Our target is a RinA-family phage transcriptional activator from Trichococcus, or possibly one domain of it. The site is a helical surface where aromatic and aliphatic side chains lie among lysines and glutamates.

Here is the target: MKNYTRDYLKGVLREYPSLEKEIHKRRESILNPDSMRVDENTGGIRGSEVGRPTEAVAVKIMDDEGINNLLMHKNAIEITLSQFNKDVQNVVKLRYFEQLCQADVSEQLGLTVAAIRVSENAFLNRLARKLKLMG

And here is our starting binder, a nanobody: EVQLVESGGGLVQAGGSLGLSCSASGLNVLLAESGWYRQAPGKQREFVARISRVDTTKYADTVKGRFTISRDNAKNTVYLQMNSLKPEDTAVYYCSSETLSGIEYWGQGTLVTVSS

Predicted structure:
């Protein structure tokens, strides 16, 4: 695996804990697209959807390319995690989601730093293949 | 949409055992810190058990040694095995899960009644 791919995937993993919030934020933006613009235009209800989402708004959320890209990364990470044993899962959680250094993870999990590095590499390689096949 | 649904509650005799389940949808239990809480009539909700994202467990002193929290990531379910039940264990039991982003979700509860 090339170094730039590895660095990209590490960045994706470090951002994973915020993906749920970002997806929620983007969905809210679609549900309430004109909250500020409607106020500025004195527009009230101008045929825009205010309050309850319709089927058209629900389809727009489902088709949003930004939301779909975030979901693709979130799902790829979660599926890849499920394909490994607990030791690898816990290494990824502590190393990337909690951003602990390898020495701290070694102490907490009772694994050698060499074993942690092997686990990280195995996970990153499979995640890379998953994202390439999905995307 | 996140939902937590408890099941397995019911009536059991003192000294008996009961297993509770908390089935999650829209939330990945593998990546959550999950727990069980209970509320008896006329009392405040109290902590029962918790399992961390790395499977470290914690229990209230009143249930330690009798209750076991676990999770099955493949079934996306959190469990509470309750053994040696006492009448004072009678309560509505709630499942809770906290995501990595710090959002906490709750189930609607399942009633456990322990008769003497």
């Amino acid at each position: 695996m090339k170094n730039y791919t590895r660095d990209y995937l590490k960045g994706v993993l470090r951002e994973y804990p915020s993906l749920e919030k970002e997806i929620h934020k983007r969905r809210e933006s679609i549900l309430n697209p004109d909250s500020m613009r409607v106020d500025e235009n004195t527009g009230g209800i101008r045929g825009s959807e205010v309050g309850r989402p319709t089927e058209a708004v629900a389809v727009k959320i489902m088709d949003d390319e930004g939301i779909n890209n975030l979901l693709m990364h979130k799902n790829a990470i979660e599926i890849t995690l499920s394909q490994f044993n607990k030791d690898v899962q816990n290494v990824v959680k502590l190393r990337y989601f909690e951003q602990l250094c390898q020495a701290d993870v070694s102490e907490q999990l009772g694994l050698t730093v060499a074993a942690i590095r092997v686990s990280e590499n195995a996970f990153l390689n499979r995640l890379a293949r998953k994202l390439k096949l999905m995307g | 949409e996140v939902q937590l649904v408890e099941s397995g509650g019911g009536l059991v005799q003192a000294g008996g055992s009961l297993g509770l389940s908390c089935s999650a949808s829209g939330l990945n239990v593998l990546l959550a810190e999950s727990g069980w809480y209970r509320q008896a009539p006329g009392k405040q909700r109290e902590f029962v058990a918790r399992i961390s994202r790395v499977d470290t467990t914690k229990y209230a002193d009143t249930v330690k040694g009798r209750f076991t929290i676990s999770r099955d990531n493949a079934k996306n379910t959190v469990y509470l095995q309750m053994n040696s039940l006492k009448p004072e264990d009678t309560a509505v039991y709630y499942c809770s899960s906290e995501t990595l982003s710090g959002i906490e979700y709750w189930g609607q509860g399942t009633l456990v009644t322990v008769s003497s």

Numbering runs sequentially along each chain, without an antibody scheme. Nothing here is measured: structures and outcomes alike are computed predictions.

At the outset, the binder's CDR1 loop rests against target Y16, L81 and their neighbours. CDR2 meets the target from K86 to L94, and CDR3 lies around target P17, E20 and K21.

## Variant 1: V54S

We begin with V54S in CDR2, where valine rests against target N90 and L94. With this swap, predicted affinity falls. The binder cannot be placed reliably, so we have no new contacts to inspect, but serine may offer L94 too little nonpolar surface. Valine stays.

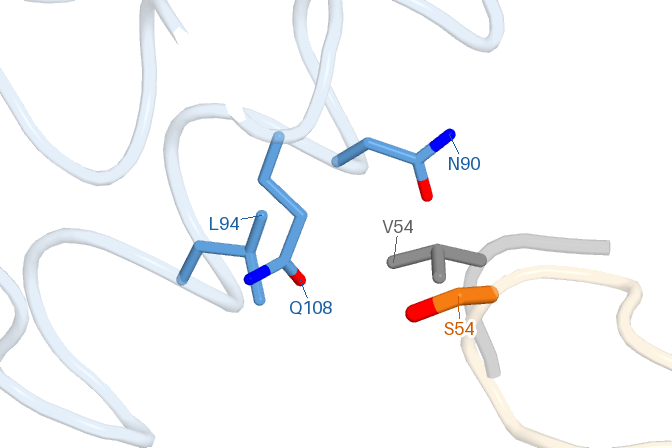
Binder V54S, with the old side chain gray, the new one orange, and target N90, L94 and Q108 blue. Dashes in these pictures mark polar contacts in a single prediction; the text goes by what most predictions agree on, which may be fewer bonds.

## Variant 2: N28K

Consider N28K, at a CDR1 asparagine that only grazes target E78. It tends to leave predicted binding alone. Lysine lies against E78 without a salt bridge, while binder L31 loses target L81, so perhaps gain and loss cancel. We keep asparagine.

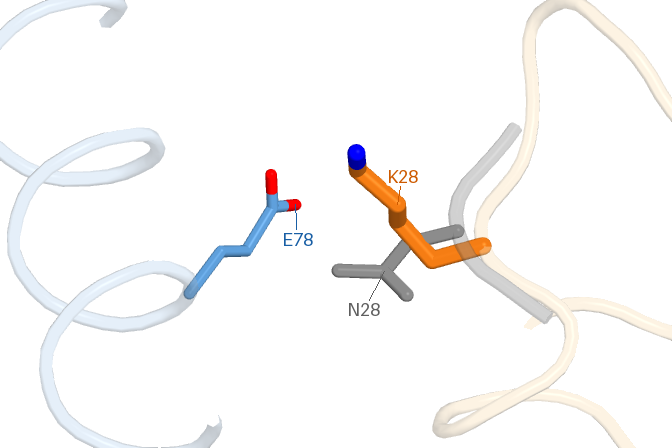
Binder N28K beside target E78.

## Variant 3: T99Y

In CDR3, T99Y replaces a threonine that touches and hydrogen-bonds to target E20. The modelled complex is likely looser than with the best design so far. No dependable arrangement emerges, and the ring may be too bulky here. Threonine stays.

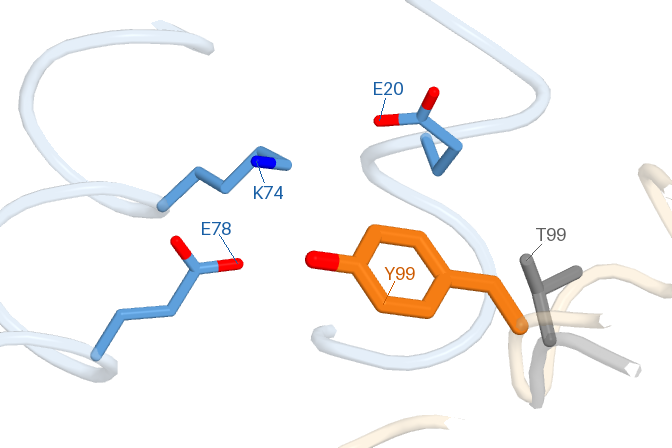
Binder T99Y with target E20, K74 and E78.

## Variant 4: L31V

L31V shortens a CDR1 leucine that contacts target Y16, E78, L81 and F97. I'd call it a big winner for predicted binding, and we carry it forward. Valine keeps only Y16. Binder L30 eases away from target Q89 and K93, while binder V54 gains K93. These contacts don't readily explain so large a gain; possibly a compact side chain lets the loops settle more comfortably.

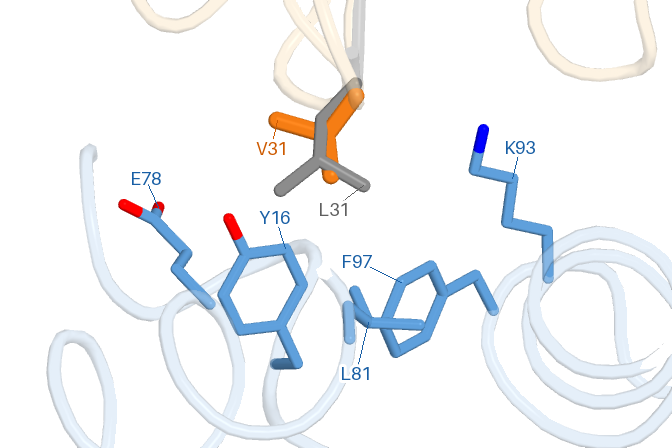
Binder L31V with target Y16, E78, L81, K93 and F97.

## Variant 5: R53I

R53I changes a CDR2 arginine whose backbone hydrogen-bonds to target K93. Through this swap, computed affinity rises, and we adopt it. Isoleucine preserves the bond and also leans against K93. Elsewhere, binder V31 reaches target E78, and binder S101 hydrogen-bonds to the backbone of target P17. Lysine has a long hydrocarbon stem, which plausibly prefers a modest nonpolar neighbour to another positive residue.

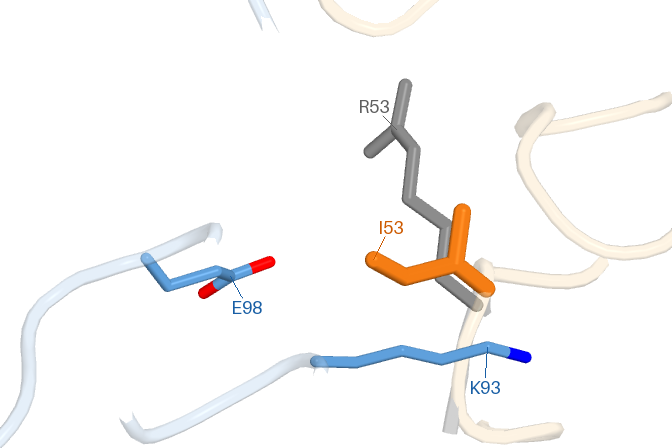
Binder R53I with target K93 and E98.

## Variant 6: N28G and V31S

Consider N28G with V31S, both in CDR1. By now binder N28 hydrogen-bonds to target E78, and V31 touches target Y16 and E78. The pair tends to worsen predicted binding sharply, so we keep neither. The binder's placement becomes uncertain. Glycine may loosen the loop and serine may be too polar for Y16, but we cannot separate their effects.

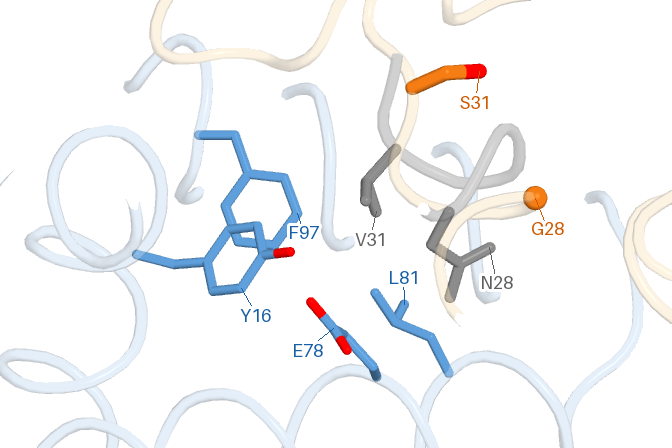
Binder V31S and N28G with target Y16, E78, L81 and F97.

## Variant 7: V29I and I103F

Here V29I in CDR1 accompanies I103F in CDR3. The valine has no lasting target contact, and the isoleucine just brushes target E20. The modelled complex is likely tighter than with the best design so far, and both swaps go forward.

Binder I29 still makes no consistent contact, but F103 lies across target E20, K21 and H24, and binder S101 now nestles against E20. The broad ring may cover this helix better, although the pairing keeps us from assigning credit.

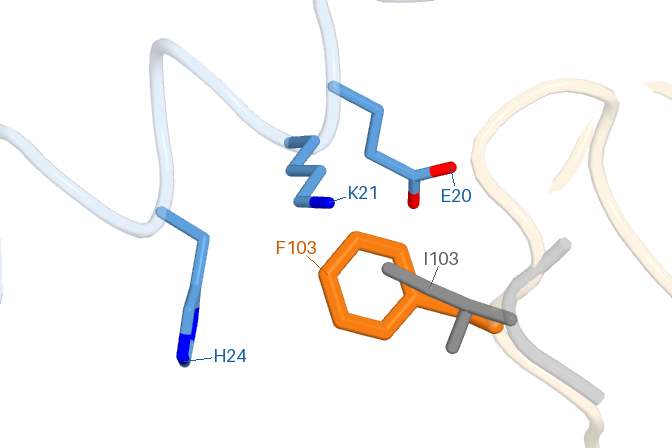
Binder I103F with target E20, K21 and H24.

## Variant 8: I53R

I53R restores arginine in CDR2, where isoleucine leans on target K93. I'd call it a loser for predicted binding. The backbone hydrogen bond survives, but the close fit against K93 goes, and binder V31 loses target E78. This supports the idea that a positive neighbour suits K93 poorly. Isoleucine stays.

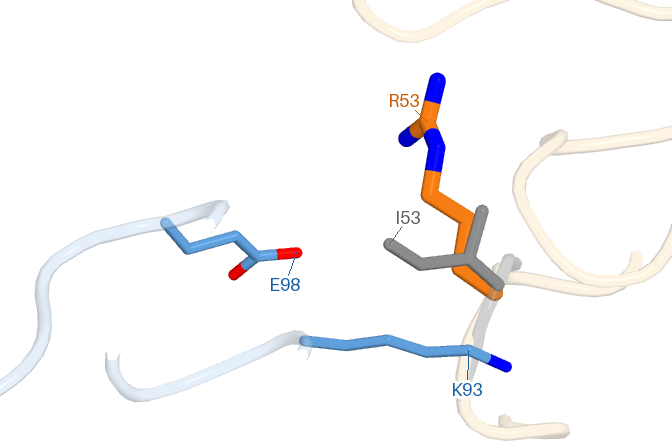
Binder I53R with target K93 and E98.

## Variant 9: I53W

I53W puts tryptophan in place of that same isoleucine against target K93. With this swap, expected affinity falls steeply, and we drop it. The ring retains K93 and reaches target F97 and E98, while binder L30 loses target S82. Its bulk may disturb the seating of CDR1; touching more of the target need not help.

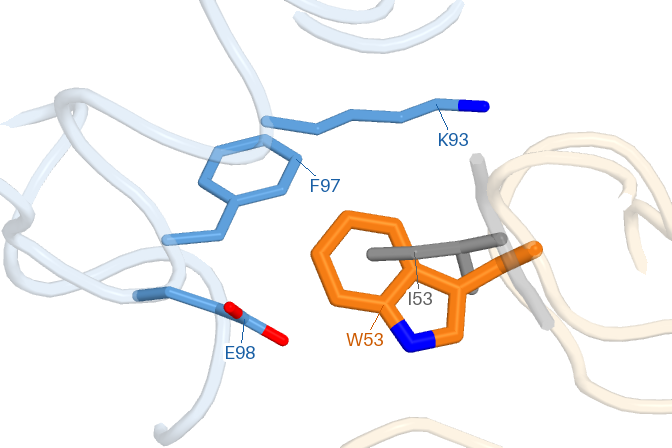
Binder I53W with target K93, F97 and E98.

## Variant 10: T99D

Consider T99D, at the CDR3 threonine that hydrogen-bonds to target E20. It tends to worsen predicted binding greatly. Aspartate finds no stable partner, and the binder sits differently. A likely cause is that a hydrogen-bond donor has become a negative charge beside a glutamate. We keep threonine.

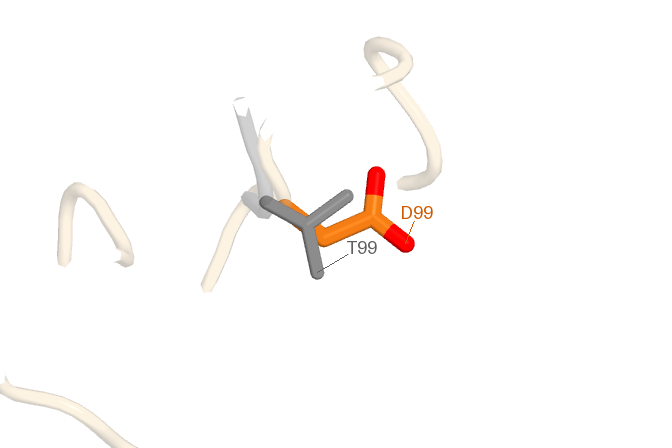
Binder T99D, with the old binder laid onto the new pose and no target residue near enough to draw.

## Variant 11: V31F

V31F enlarges the CDR1 valine touching target Y16 and E78. The modelled complex is likely much looser than with the best design so far. Phenylalanine adds target L81 and K93. However, binder N28 loses its hydrogen bond to E78, and binder L30 trades target L81 and S82 for Q89. The ring seems to displace its neighbours, and valine stays.

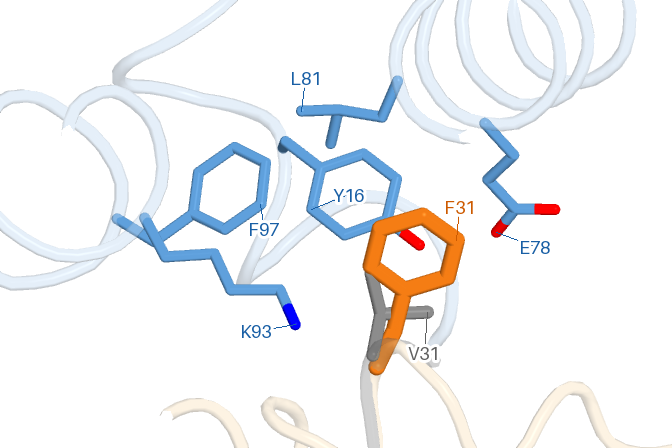
Binder V31F with target Y16, E78, L81, K93 and F97.

## Variant 12: V31Y and S101W

Now V31Y comes with S101W. Binder V31 touches target Y16 and E78, while S101 in CDR3 hydrogen-bonds to the target backbone at P17, E20 and K21. I'd call the pair a heavy loser for predicted binding, and neither is kept.

Tyrosine meets target E78, L81, K93 and F97 but leaves Y16. Tryptophan covers target E20, K21 and H24 without serine's hydrogen bonds. Binder I53 gains target E98, but binder N28 and L30 lose the same contacts as with V31F. That suggests crowding in CDR1 again, though either swap could contribute.

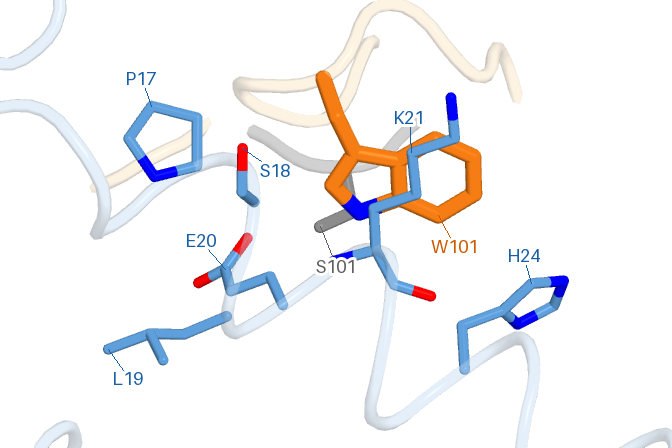
Binder S101W with target P17, S18, L19, E20, K21 and H24.

## Variant 13: T99Y

T99Y returns, now on a binder carrying F103, and again replaces the threonine bonded to target E20. Through this swap, predicted affinity falls a long way. Tyrosine touches E20 without hydrogen-bonding, and binder S101 loses bonds to the target backbone at P17 and K21. The ring probably holds its hydroxyl too far out and nudges the loop aside. Threonine remains.

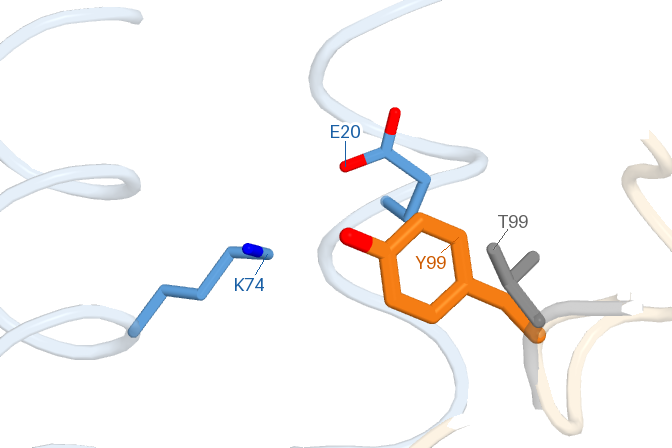
Binder T99Y with target E20 and K74.

## Variant 14: F103Q

Consider F103Q, which removes the CDR3 ring lying across target E20, K21 and H24. It tends to worsen computed binding. Glutamine makes no lasting contact, and binder S101 loses bonds to target P17 and K21, although binder Y105 gains one to E20. The ring may both cover the helix and steady the loop, and we retain it.

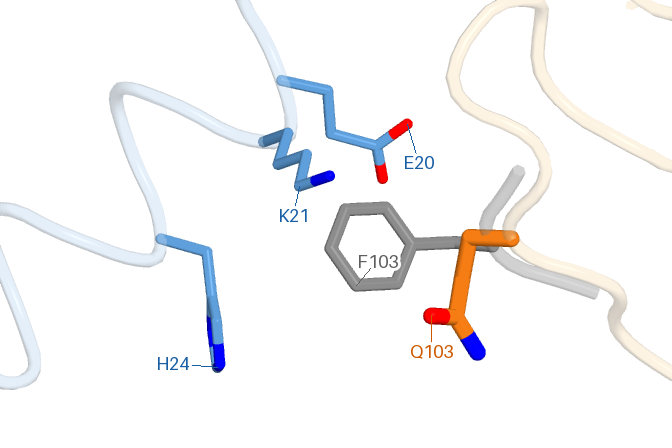
Binder F103Q with target E20, K21 and H24.

## Variant 15: I53E and V54Y

I53E and V54Y alter CDR2 together, where isoleucine meets target K93 and valine meets target N90, K93 and L94. The modelled complex is likely far looser than with the best design so far, so neither goes forward. No trustworthy placement emerges to explain why. Glutamate might attract K93, but lost nonpolar contact or tyrosine's bulk could outweigh that.

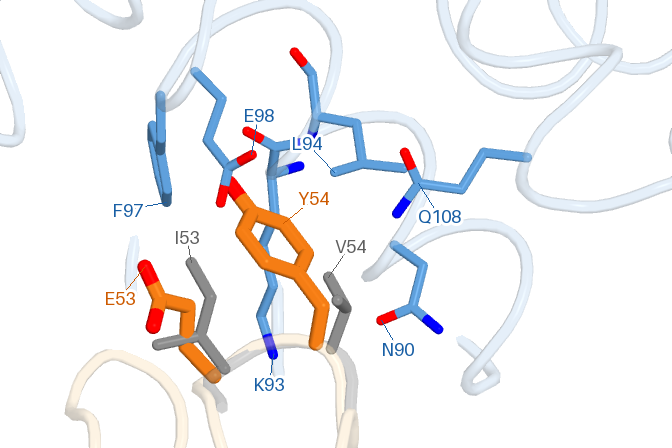
Binder V54Y and I53E, laid onto the earlier design's pose, with target N90, K93, L94, F97, E98 and Q108.

## Variant 16: E98R and S101G

E98R and S101G both lie in CDR3. The binder's own E98 has no regular target partner, while S101 bonds to the target backbone at P17, E20 and K21. I'd call the pair neutral for predicted binding, and we don't adopt it. Arginine finds no steady partner either, and glycine only skims those residues. The contacts don't explain the tie: serine's bonds may be dispensable, or arginine may compensate through its charge.

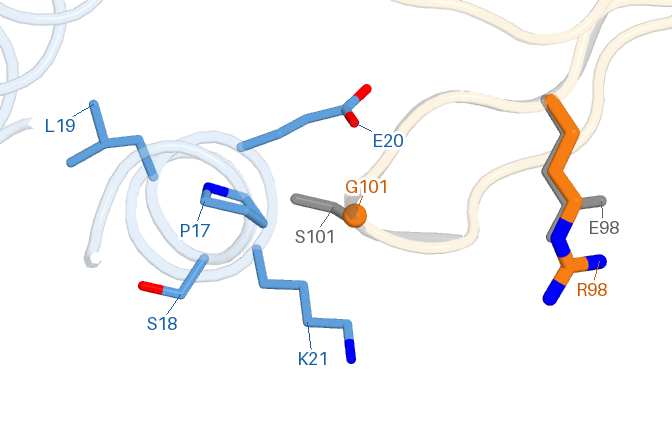
Binder S101G and E98R with target P17, S18, L19, E20 and K21.

## What this target wants

The best design overall is variant 7, carrying V29I, L31V, R53I and I103F. It is predicted to bind far better than the start, with a confidently modelled interface.

Its sequence is: EVQLVESGGGLVQAGGSLGLSCSASGLNILVAESGWYRQAPGKQREFVARISIVDTTKYADTVKGRFTISRDNAKNTVYLQMNSLKPEDTAVYYCSSETLSGFEYWGQGTLVTVSS

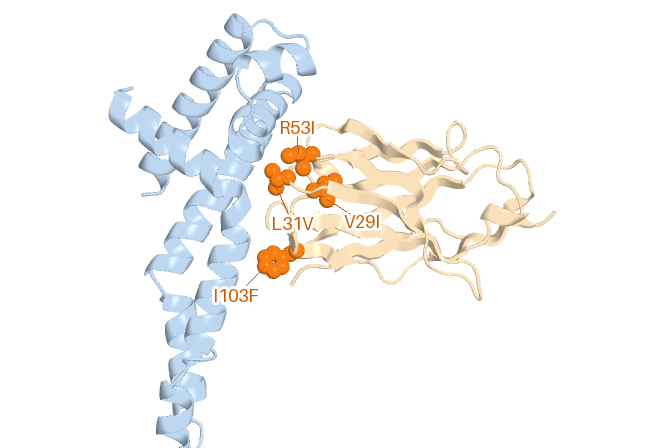
The whole final complex, with the target pale blue, the binder pale orange, and side chains that differ from the start as orange spheres.

In the binder's CDR1, the predictions favor compact, nonpolar valine at 31 against target Y16 and E78, leaving binder L30 room to meet target L81, S82 and K93. In CDR2, they favor branched aliphatic residues at 53 and 54 along target N90, K93 and L94. In CDR3, they favor threonine at 99, bonded to target E20, and a phenylalanine ring at 103 over target E20, K21 and H24.

Binder D55 forms a salt bridge with target K86, and binder L100 contacts target Y16, P17 and F97, but like L30 they go untested. The hydrogen bonds from binder N28 and S101 are of uncertain value.

The predictions argue against aromatic bulk at binder positions 31, 53 and 99, serine at 54, arginine at 53 beside target K93, and an acid at 99 beside target E20. They favor side chains that fit without dislodging their neighbours.